Q: What chemical problem does this site pose for a binder?

A: The target, a lactococcin 972 family bacteriocin from Stephania japonica, presents strands and loops where tyrosines, a histidine and a valine lie among charged side chains. A binder has to cover the greasy surfaces while giving the nearby charges suitable partners. All the structures and binding effects discussed here are computed predictions, not measurements.

Q: The binder is a nanobody, and residues are numbered sequentially along each chain, with no antibody scheme.

The target sequence is: MLLMVTTLAFVALTMSPGAYASHLVVYSGHYYTGDSEDIGACGCTNIPYHGSYKYYAEGQSTRLYNQGDCQGVAHTTLSTNQNSEMETGFGWNSAFIVC

The starting nanobody is: QVQLVESGGGLVQAGDSLTLSCAASGRTFNIVVMGWFRQHPGKEREFVASIDRKDGSTYYADSVKGRFTISRDDVKNMVYLQMNSLKPEDTAVYYCAAGDFLYRPERPNYYDYWGQGTQVTVSS

Backbone model:
């Protein structure tokens, strides 16, 4: 009974081109004005500003939550470059950047 | 909103020089990076050069280092690309780009604003 593990060596899922995280830049004012914060860490980050945002995708998704600490069900997922509507703020309190 | 307008493209011979210009207008005070990308027929846009608006640091694709120079005039909101020793493989549509966020200047997804492009053709 000889089990060869040739298949295991075949899938060395050492990633990865995806080592770079997507970035969510949040602004205190509308229309990308005021103070800003670059959210680019993998995993959960609480959002400090709610005036406007720009999202720069690196091919992964980012989940946005109404509650802090990425609690509850994600309200929205961003997967491509997206920016907020110019005239309104947003209500998300945390973001989970998938890496 | 920011508008970018390129100029200076044209038809030249291999070995010639050419200067591209890009004028920025509108809400330009948030711009932190300006640069150039090019698109060869049937291919995706590729990075050429960029300049950090704050400290003047420059970034170049390996294929253009030593031949191309990016520069700026912050008073006129202009960026320039001096292209020397042109080769047929430099033939492309050249796009000016600008962004409010400088992170990976070689990646087009970090640029918020784009011009319509100017054609550069280098014949042998």
């Amino acid at each position: 009974m000889l089990l060869m593990v040739t298949t295991l060596a075949f899938v060395a899922l050492t990633m990865s081109p995806g080592a770079y995280a997507s970035h969510l830049v949040v602004y205190s004012g509308h229309y990308y004005t005021g103070d800003s914060e670059d959210i680019g860490a993998c995993g959960c980050t609480n959002i400090p500003y709610h005036g406007s945002y720009k999202y720069y995708a690196e091919g992964q998704s980012t989940r946005l939550y109404n509650q802090g600490d990425c609690q509850g069900v994600a309200h929205t997922t961003l997967s491509t470059n997206q920016n907020s509507e110019m005239e309104t703020g947003f209500g998300w309190n945390s973001a989970f950047i998938v890496c | 909103q920011v508008q970018l307008v390129e100029s200076g493209g044209g038809l030249v011979q291999a070995g010639d020089s050419l200067t591209l210009s890009c004028a920025a207008s509108g809400r330009t005070f948030n711009i932190v990076v300006m640069g150039w990308f090019r698109q060869h027929p049937g291919k995706e846009r590729e990075f050429v050069a960029s300049i950090d608006r704050k400290d003047g640091s420059t970034y170049y694709a390996d294929s253009v280092k030593g031949r191309f120079t990016i520069s700026r005039d912050d008073v006129k909101n202009m960026v320039y690309l001096q292209m020397n020793s042109l080769k047929p493989e430099d033939t492309a549509v050249y796009y000016c780009a600008a962004g409010d966020f400088l992170y990976r200047p070689e990646r087009p997804n970090y640029y918020d604003y784009w011009g319509q492009g100017t054609q550069v053709t280098v014949s042998s």

Where do they meet?

A: Mostly at the binder's CDR3 loop, with a contact from CDR1. The target offers H23, V25, Y27, D38, K54, Y56 and A57 on strands, and Y20, A21, Y31, Y32, E58 and N81 in loops.

Q: The first trial is Y103→W in the binder's CDR3, where the tyrosine rests against target H23. Does that damage binding?

A: It doesn't; predicted binding improves, and the edit is carried forward. Tryptophan keeps target H23, reaches V25 and Y56, and both touches and hydrogen-bonds to D38. Binder F101 gives up target H23 and D38, while binder Y110 gains a hydrogen bond to the target's A21 backbone. The larger ring probably suits this patch because it offers a broad face together with an NH for the carboxylate.

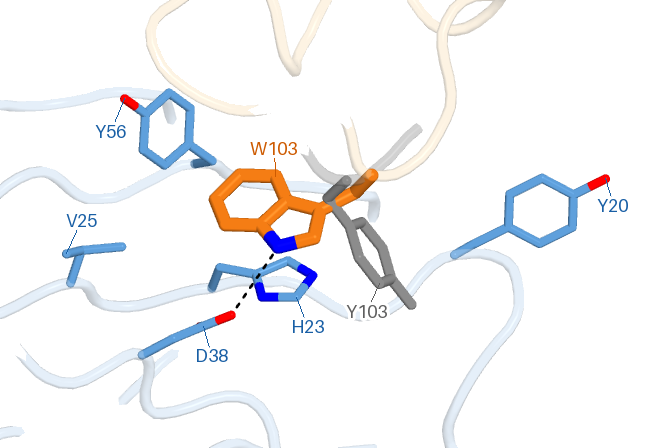
Y103→W is shown near target Y20, H23, V25, D38 and Y56, with the old side chain gray, the new one orange and target residues blue. These views use one predicted model apiece and draw its polar contacts as dashes; some don't hold up in repeat predictions, and the text doesn't count them.

Q: Binder D112, in CDR3, forms a salt bridge with target K54 and both touches and hydrogen-bonds to Y56. Can the D112→N variant out-bind the best design so far?

A: No, it is predicted to fall far short, and the model cannot place it reliably. Asparagine is similar in size but neutral, so losing the charge pairing is a plausible cause.

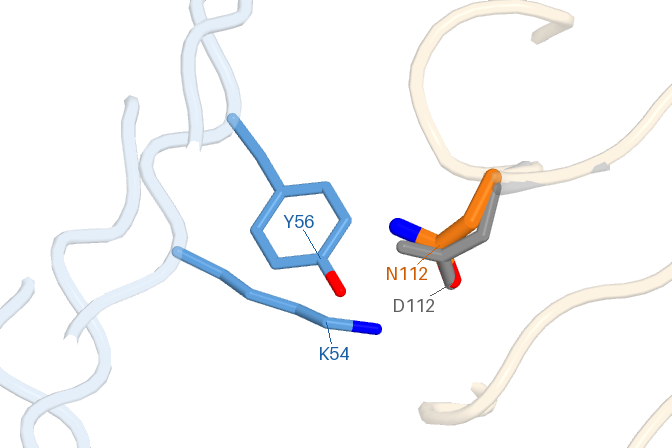
D112→N is overlaid on the earlier design's pose, beside target K54 and Y56.

Q: Binder R107, also in CDR3, lies against target Y20 and forms a salt bridge with E58. Does R107→N cost us anything?

A: Yes, predicted binding drops. Asparagine hydrogen-bonds to target E58 but leaves Y20, and binder N109 loses its own bond to E58. A short, neutral amide seems a poor substitute for arginine's reach and charge.

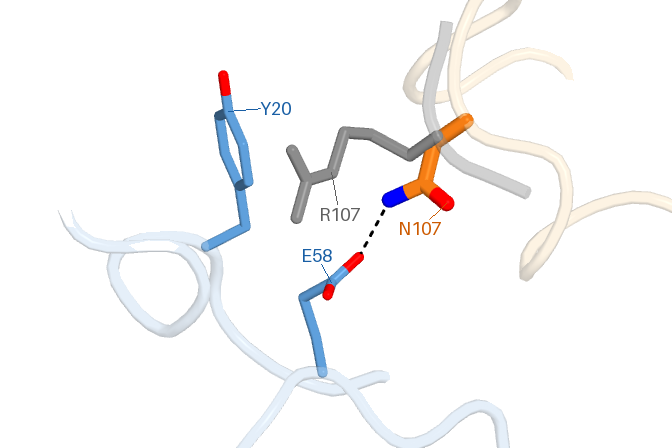
R107→N is shown with target Y20 and E58.

Q: Binder W103 covers target H23, V25, D38 and Y56, with a hydrogen bond to D38. Is W103→P enhancing, neutral or detrimental?

A: Detrimental to predicted affinity. Proline only grazes target H23. Binder F101 recovers target H23 and D38, but that apparently cannot replace the broad ring and its hydrogen bond.

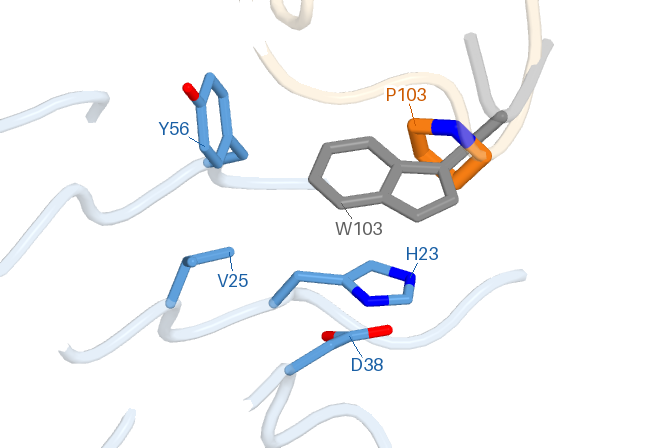
W103→P is shown with target H23, V25, D38 and Y56.

Q: Binder F101, in CDR3, sits against target V25 and Y56. Would the nanobody bind better or worse after F101→L?

A: Far worse, by prediction, and no dependable pose emerges. Leucine is still hydrophobic, which suggests that this spot needs the size or flat face of an aromatic ring.

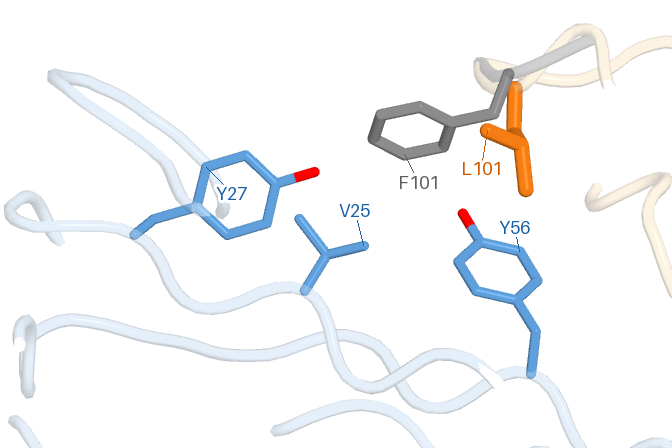
F101→L is overlaid on the earlier design's pose, near target V25, Y27 and Y56.

Q: Binder D100, in CDR3, makes a salt bridge with target K54. Assess whether D100→M damages binding.

A: It does; predicted binding suffers. Methionine leans on target Y32 and K54, and the binder shifts. CDR1 gains contacts at target Y32 and T33, but binder W103 loses target V25 and D38. The salt bridge may help hold the loop where the tryptophan fits.

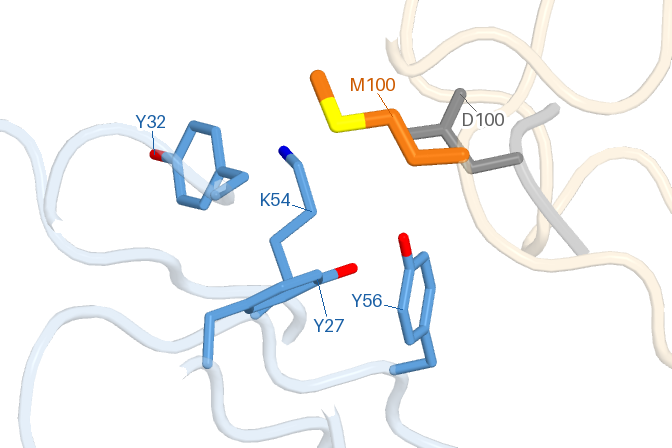
D100→M is shown with target Y27, Y32, K54 and Y56.

Q: Back at binder W103, which spans target H23, V25, D38 and Y56, can W103→G out-bind the best design so far?

A: No, it falls short in the prediction. Glycine makes no lasting contact, and the pose moves. Binder F101 again takes up target H23 and D38, yet as with proline, the missing ring is the likely cost.

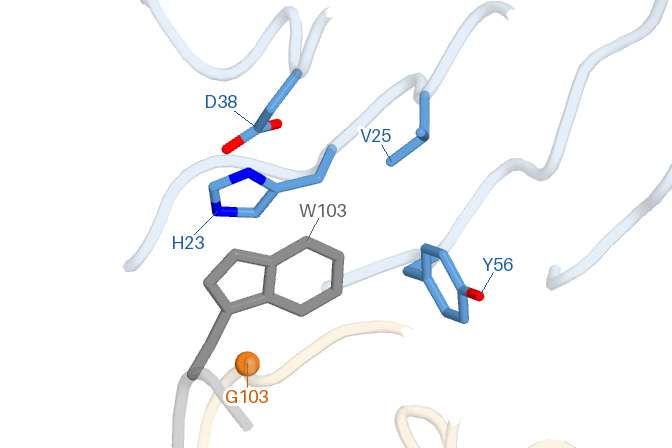
W103→G is shown with target H23, V25, D38 and Y56.

Q: Does D112→I, replacing the binder aspartate that engages target K54 and Y56, cost any binding?

A: Yes, the predicted loss is large, and the complex has no trustworthy arrangement. Isoleucine's branched hydrocarbon can make neither the salt bridge nor the hydrogen bond, which probably leaves both target groups poorly partnered.

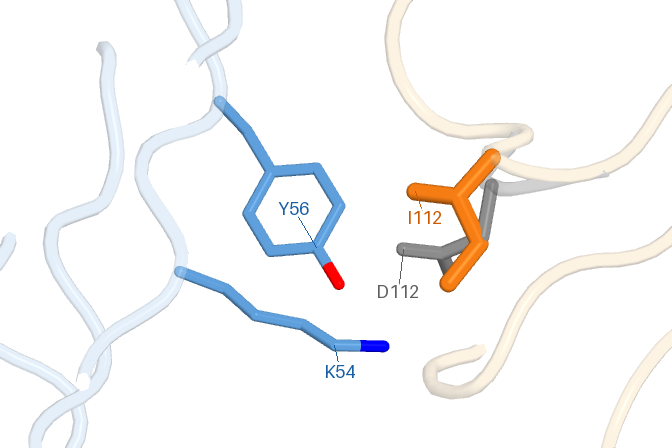
D112→I is overlaid on the earlier design's pose, beside target K54 and Y56.

Q: How would you classify D112→Y, at that same contact with target K54 and Y56: enhancing, neutral or detrimental?

A: Strongly detrimental to computed affinity, with the binder's placement again uncertain. Tyrosine can hydrogen-bond, but it is uncharged and much bulkier, so it presumably cannot reproduce aspartate's fit.

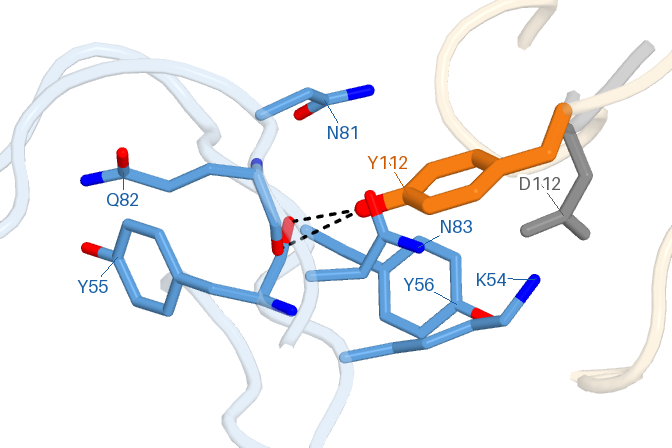
D112→Y is shown with target K54, Y55, Y56, N81, Q82 and N83.

Q: Binder R107 touches target Y20 and pairs with E58. Would binding be better or worse after R107→L?

A: Worse, the prediction says. Leucine merely brushes target E58, and binder W103 loses its hold on target V25 and D38. Like asparagine, leucine lacks the length and positive charge that seem to suit this position.

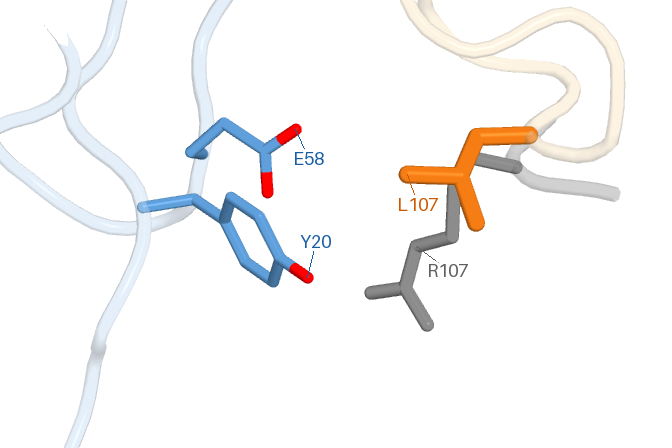
R107→L is shown with target Y20 and E58.

Q: Binder R104, in CDR3, touches target Y20 and E58 in the starting design but has no stable contact in the best design so far. Does R104→N damage binding?

A: It doesn't; predicted binding improves, so N104 is kept alongside W103. Asparagine has no stable contact either, and the contacts don't explain the gain. Shedding a long, flexible side chain with no partner may help.

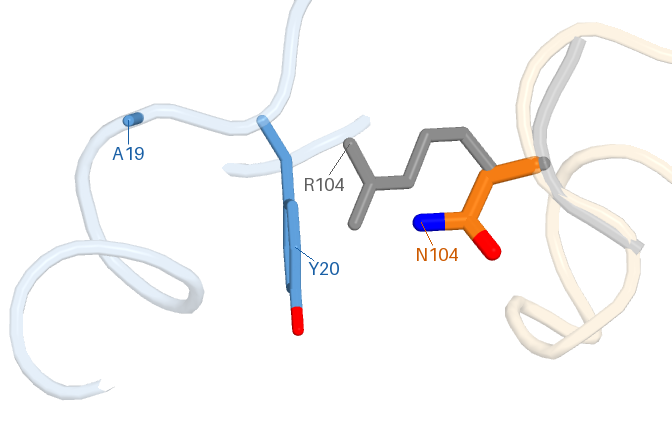
R104→N is shown with target A19 and Y20.

Q: Binder D112 still pairs with target K54 and bonds to Y56. Can D112→E out-bind the best design so far?

A: No, its predicted binding is far weaker. Glutamate keeps the salt bridge to target K54 and the hydrogen bond to Y56, and adds a bond to N83. However, binder R107 comes off target Y20, and binder Y110 comes off target Y56. The extra methylene may displace the loop, so charge alone appears insufficient without aspartate's short reach.

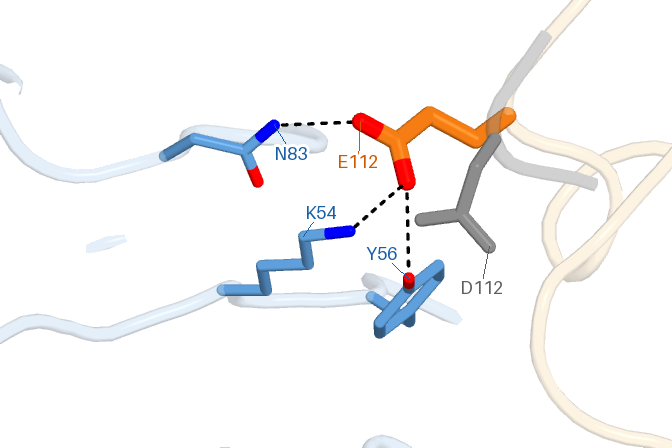
D112→E is shown with target K54, Y56 and N83.

Q: Binder Y110, in CDR3, nestles against target H23, Y56 and E58 and hydrogen-bonds to the A21 backbone. Does Y110→R cost us anything?

A: Yes, some predicted binding is lost. Arginine retains the bond to target A21 and forms a salt bridge with E58, but abandons H23 and Y56. Binder W103 also loses its bond to target D38. The new charge pair apparently does not repay the loss of the ring.

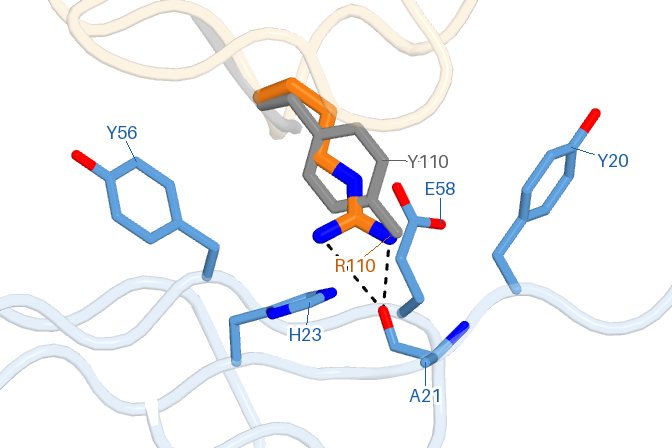
Y110→R is shown with target Y20, A21, H23, Y56 and E58.

Q: Now classify Y110→Q, which replaces the same binder tyrosine among target A21, H23, Y56 and E58. Is it enhancing, neutral or detrimental?

A: Severely detrimental in the prediction, which settles on no reliable pose. Glutamine has no ring, and probably lacks the reach that lets arginine keep the backbone bond.

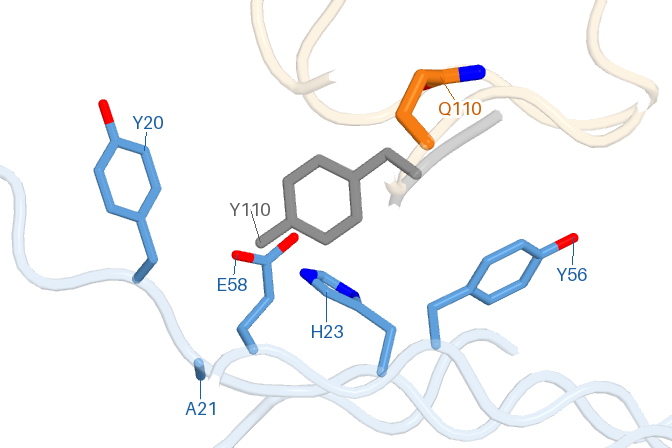
Y110→Q is shown with target Y20, A21, H23, Y56 and E58.

Q: Binder N104 makes no persistent contact with the target. Would the nanobody bind better or worse after N104→A?

A: Better, as modelled, and A104 is carried forward. Alanine tucks against target Y20. Binder E106 and Y110 now touch that ring too, and E106 hydrogen-bonds to it. A small side chain plausibly lets the loop close around this tyrosine, in keeping with the earlier gain from shortening arginine.

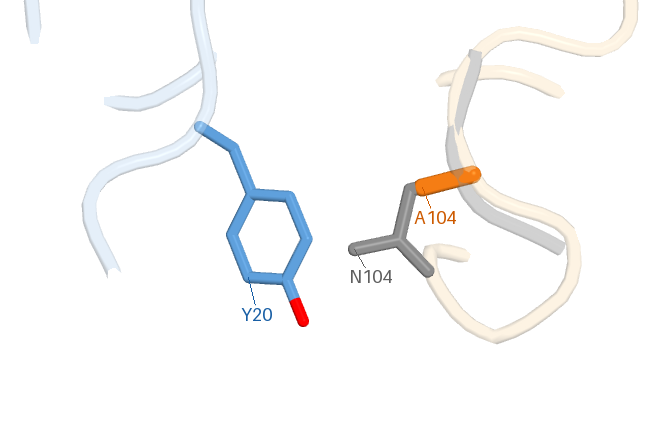
N104→A is shown with target Y20.

Q: Binder N30, in CDR1, only skims target Y32. Assess whether N30→I damages binding.

A: It doesn't; predicted binding is about the same, and the best design so far keeps N30. Isoleucine finds no lasting contact, so this peripheral position seems to contribute little with either residue.

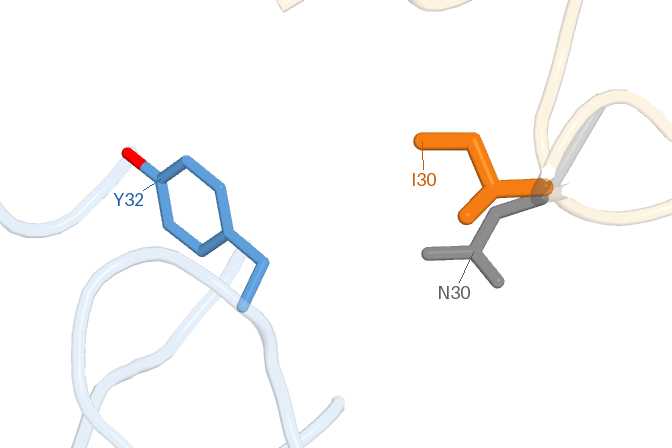
N30→I is shown with target Y32.

Q: Binder Y110 now touches target Y20, H23, Y56 and E58 and bonds to the A21 backbone. Can Y110→F out-bind the best design so far?

A: No, it is expected to bind less well. Phenylalanine preserves the ring's contacts but loses the hydrogen bond to target A21, which points to the hydroxyl. Taken with arginine and glutamine, this suggests that both the ring and its polar tip matter.

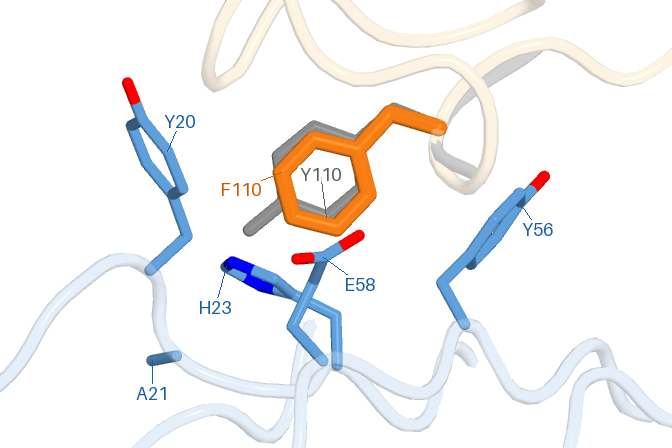
Y110→F is shown with target Y20, A21, H23, Y56 and E58.

Q: With A104 in place, binder R107 lies against target Y20 and E58, salt-bridging the latter. Does R107→N cost binding in this setting?

A: Yes, and this time the predicted loss is large. Asparagine touches target Y20 and hydrogen-bonds to E58, but the salt bridge is gone. Binder N109 turns to target E58 and loses its bond to the A57 backbone. The missing charge pair and this rearrangement probably both contribute.

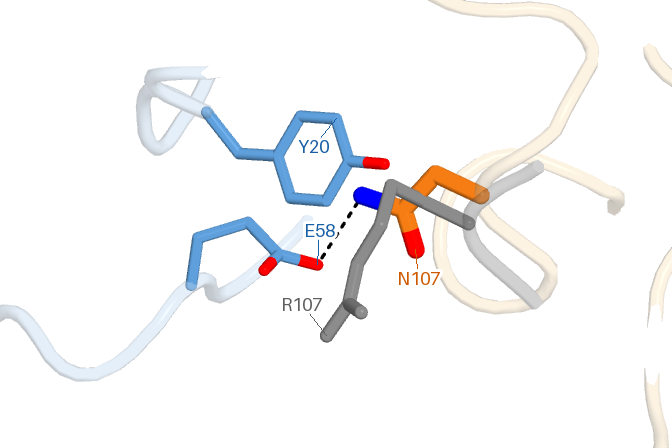
R107→N is shown in the A104 design, with target Y20 and E58.

Q: Which design is best overall?

A: The one carrying Y103→W and R104→A, the latter reached by way of asparagine. Its predicted binding is far better than that of the starting nanobody, though the modelled interface is only moderately confident.

Its sequence is: QVQLVESGGGLVQAGDSLTLSCAASGRTFNIVVMGWFRQHPGKEREFVASIDRKDGSTYYADSVKGRFTISRDDVKNMVYLQMNSLKPEDTAVYYCAAGDFLWAPERPNYYDYWGQGTQVTVSS

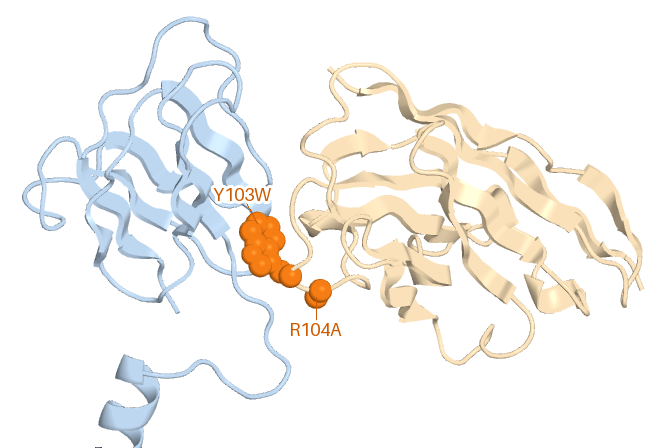
The whole final complex is shown with the target pale blue, the binder pale orange and the side chains that differ from the start as orange spheres.

Q: What does this target want from a binder?

A: The predictions favor an interface carried by CDR3, with aromatic rings over the target's strands. Binder 101 suits phenylalanine against target V25 and Y56. Binder 103 suits tryptophan, which spans target H23, V25 and Y56 and bonds to D38. Binder 110 suits tyrosine, with its ring among target Y20, H23, Y56 and E58 and its hydroxyl at the A21 backbone.

Around the rings, they favor matched charges: binder D100 and D112 at target K54, and binder R107 at target E58. Position 112 looks especially strict, since even glutamate fares much worse. Binder 104 does best small, beside target Y20. Binder E106 and N109 add hydrogen bonds in the model, but no trial edits them.

The predictions argue against shrinking those rings, dropping the hydroxyl at 110, neutralizing the salt bridges, lengthening the acid at 112 or keeping a long side chain at 104.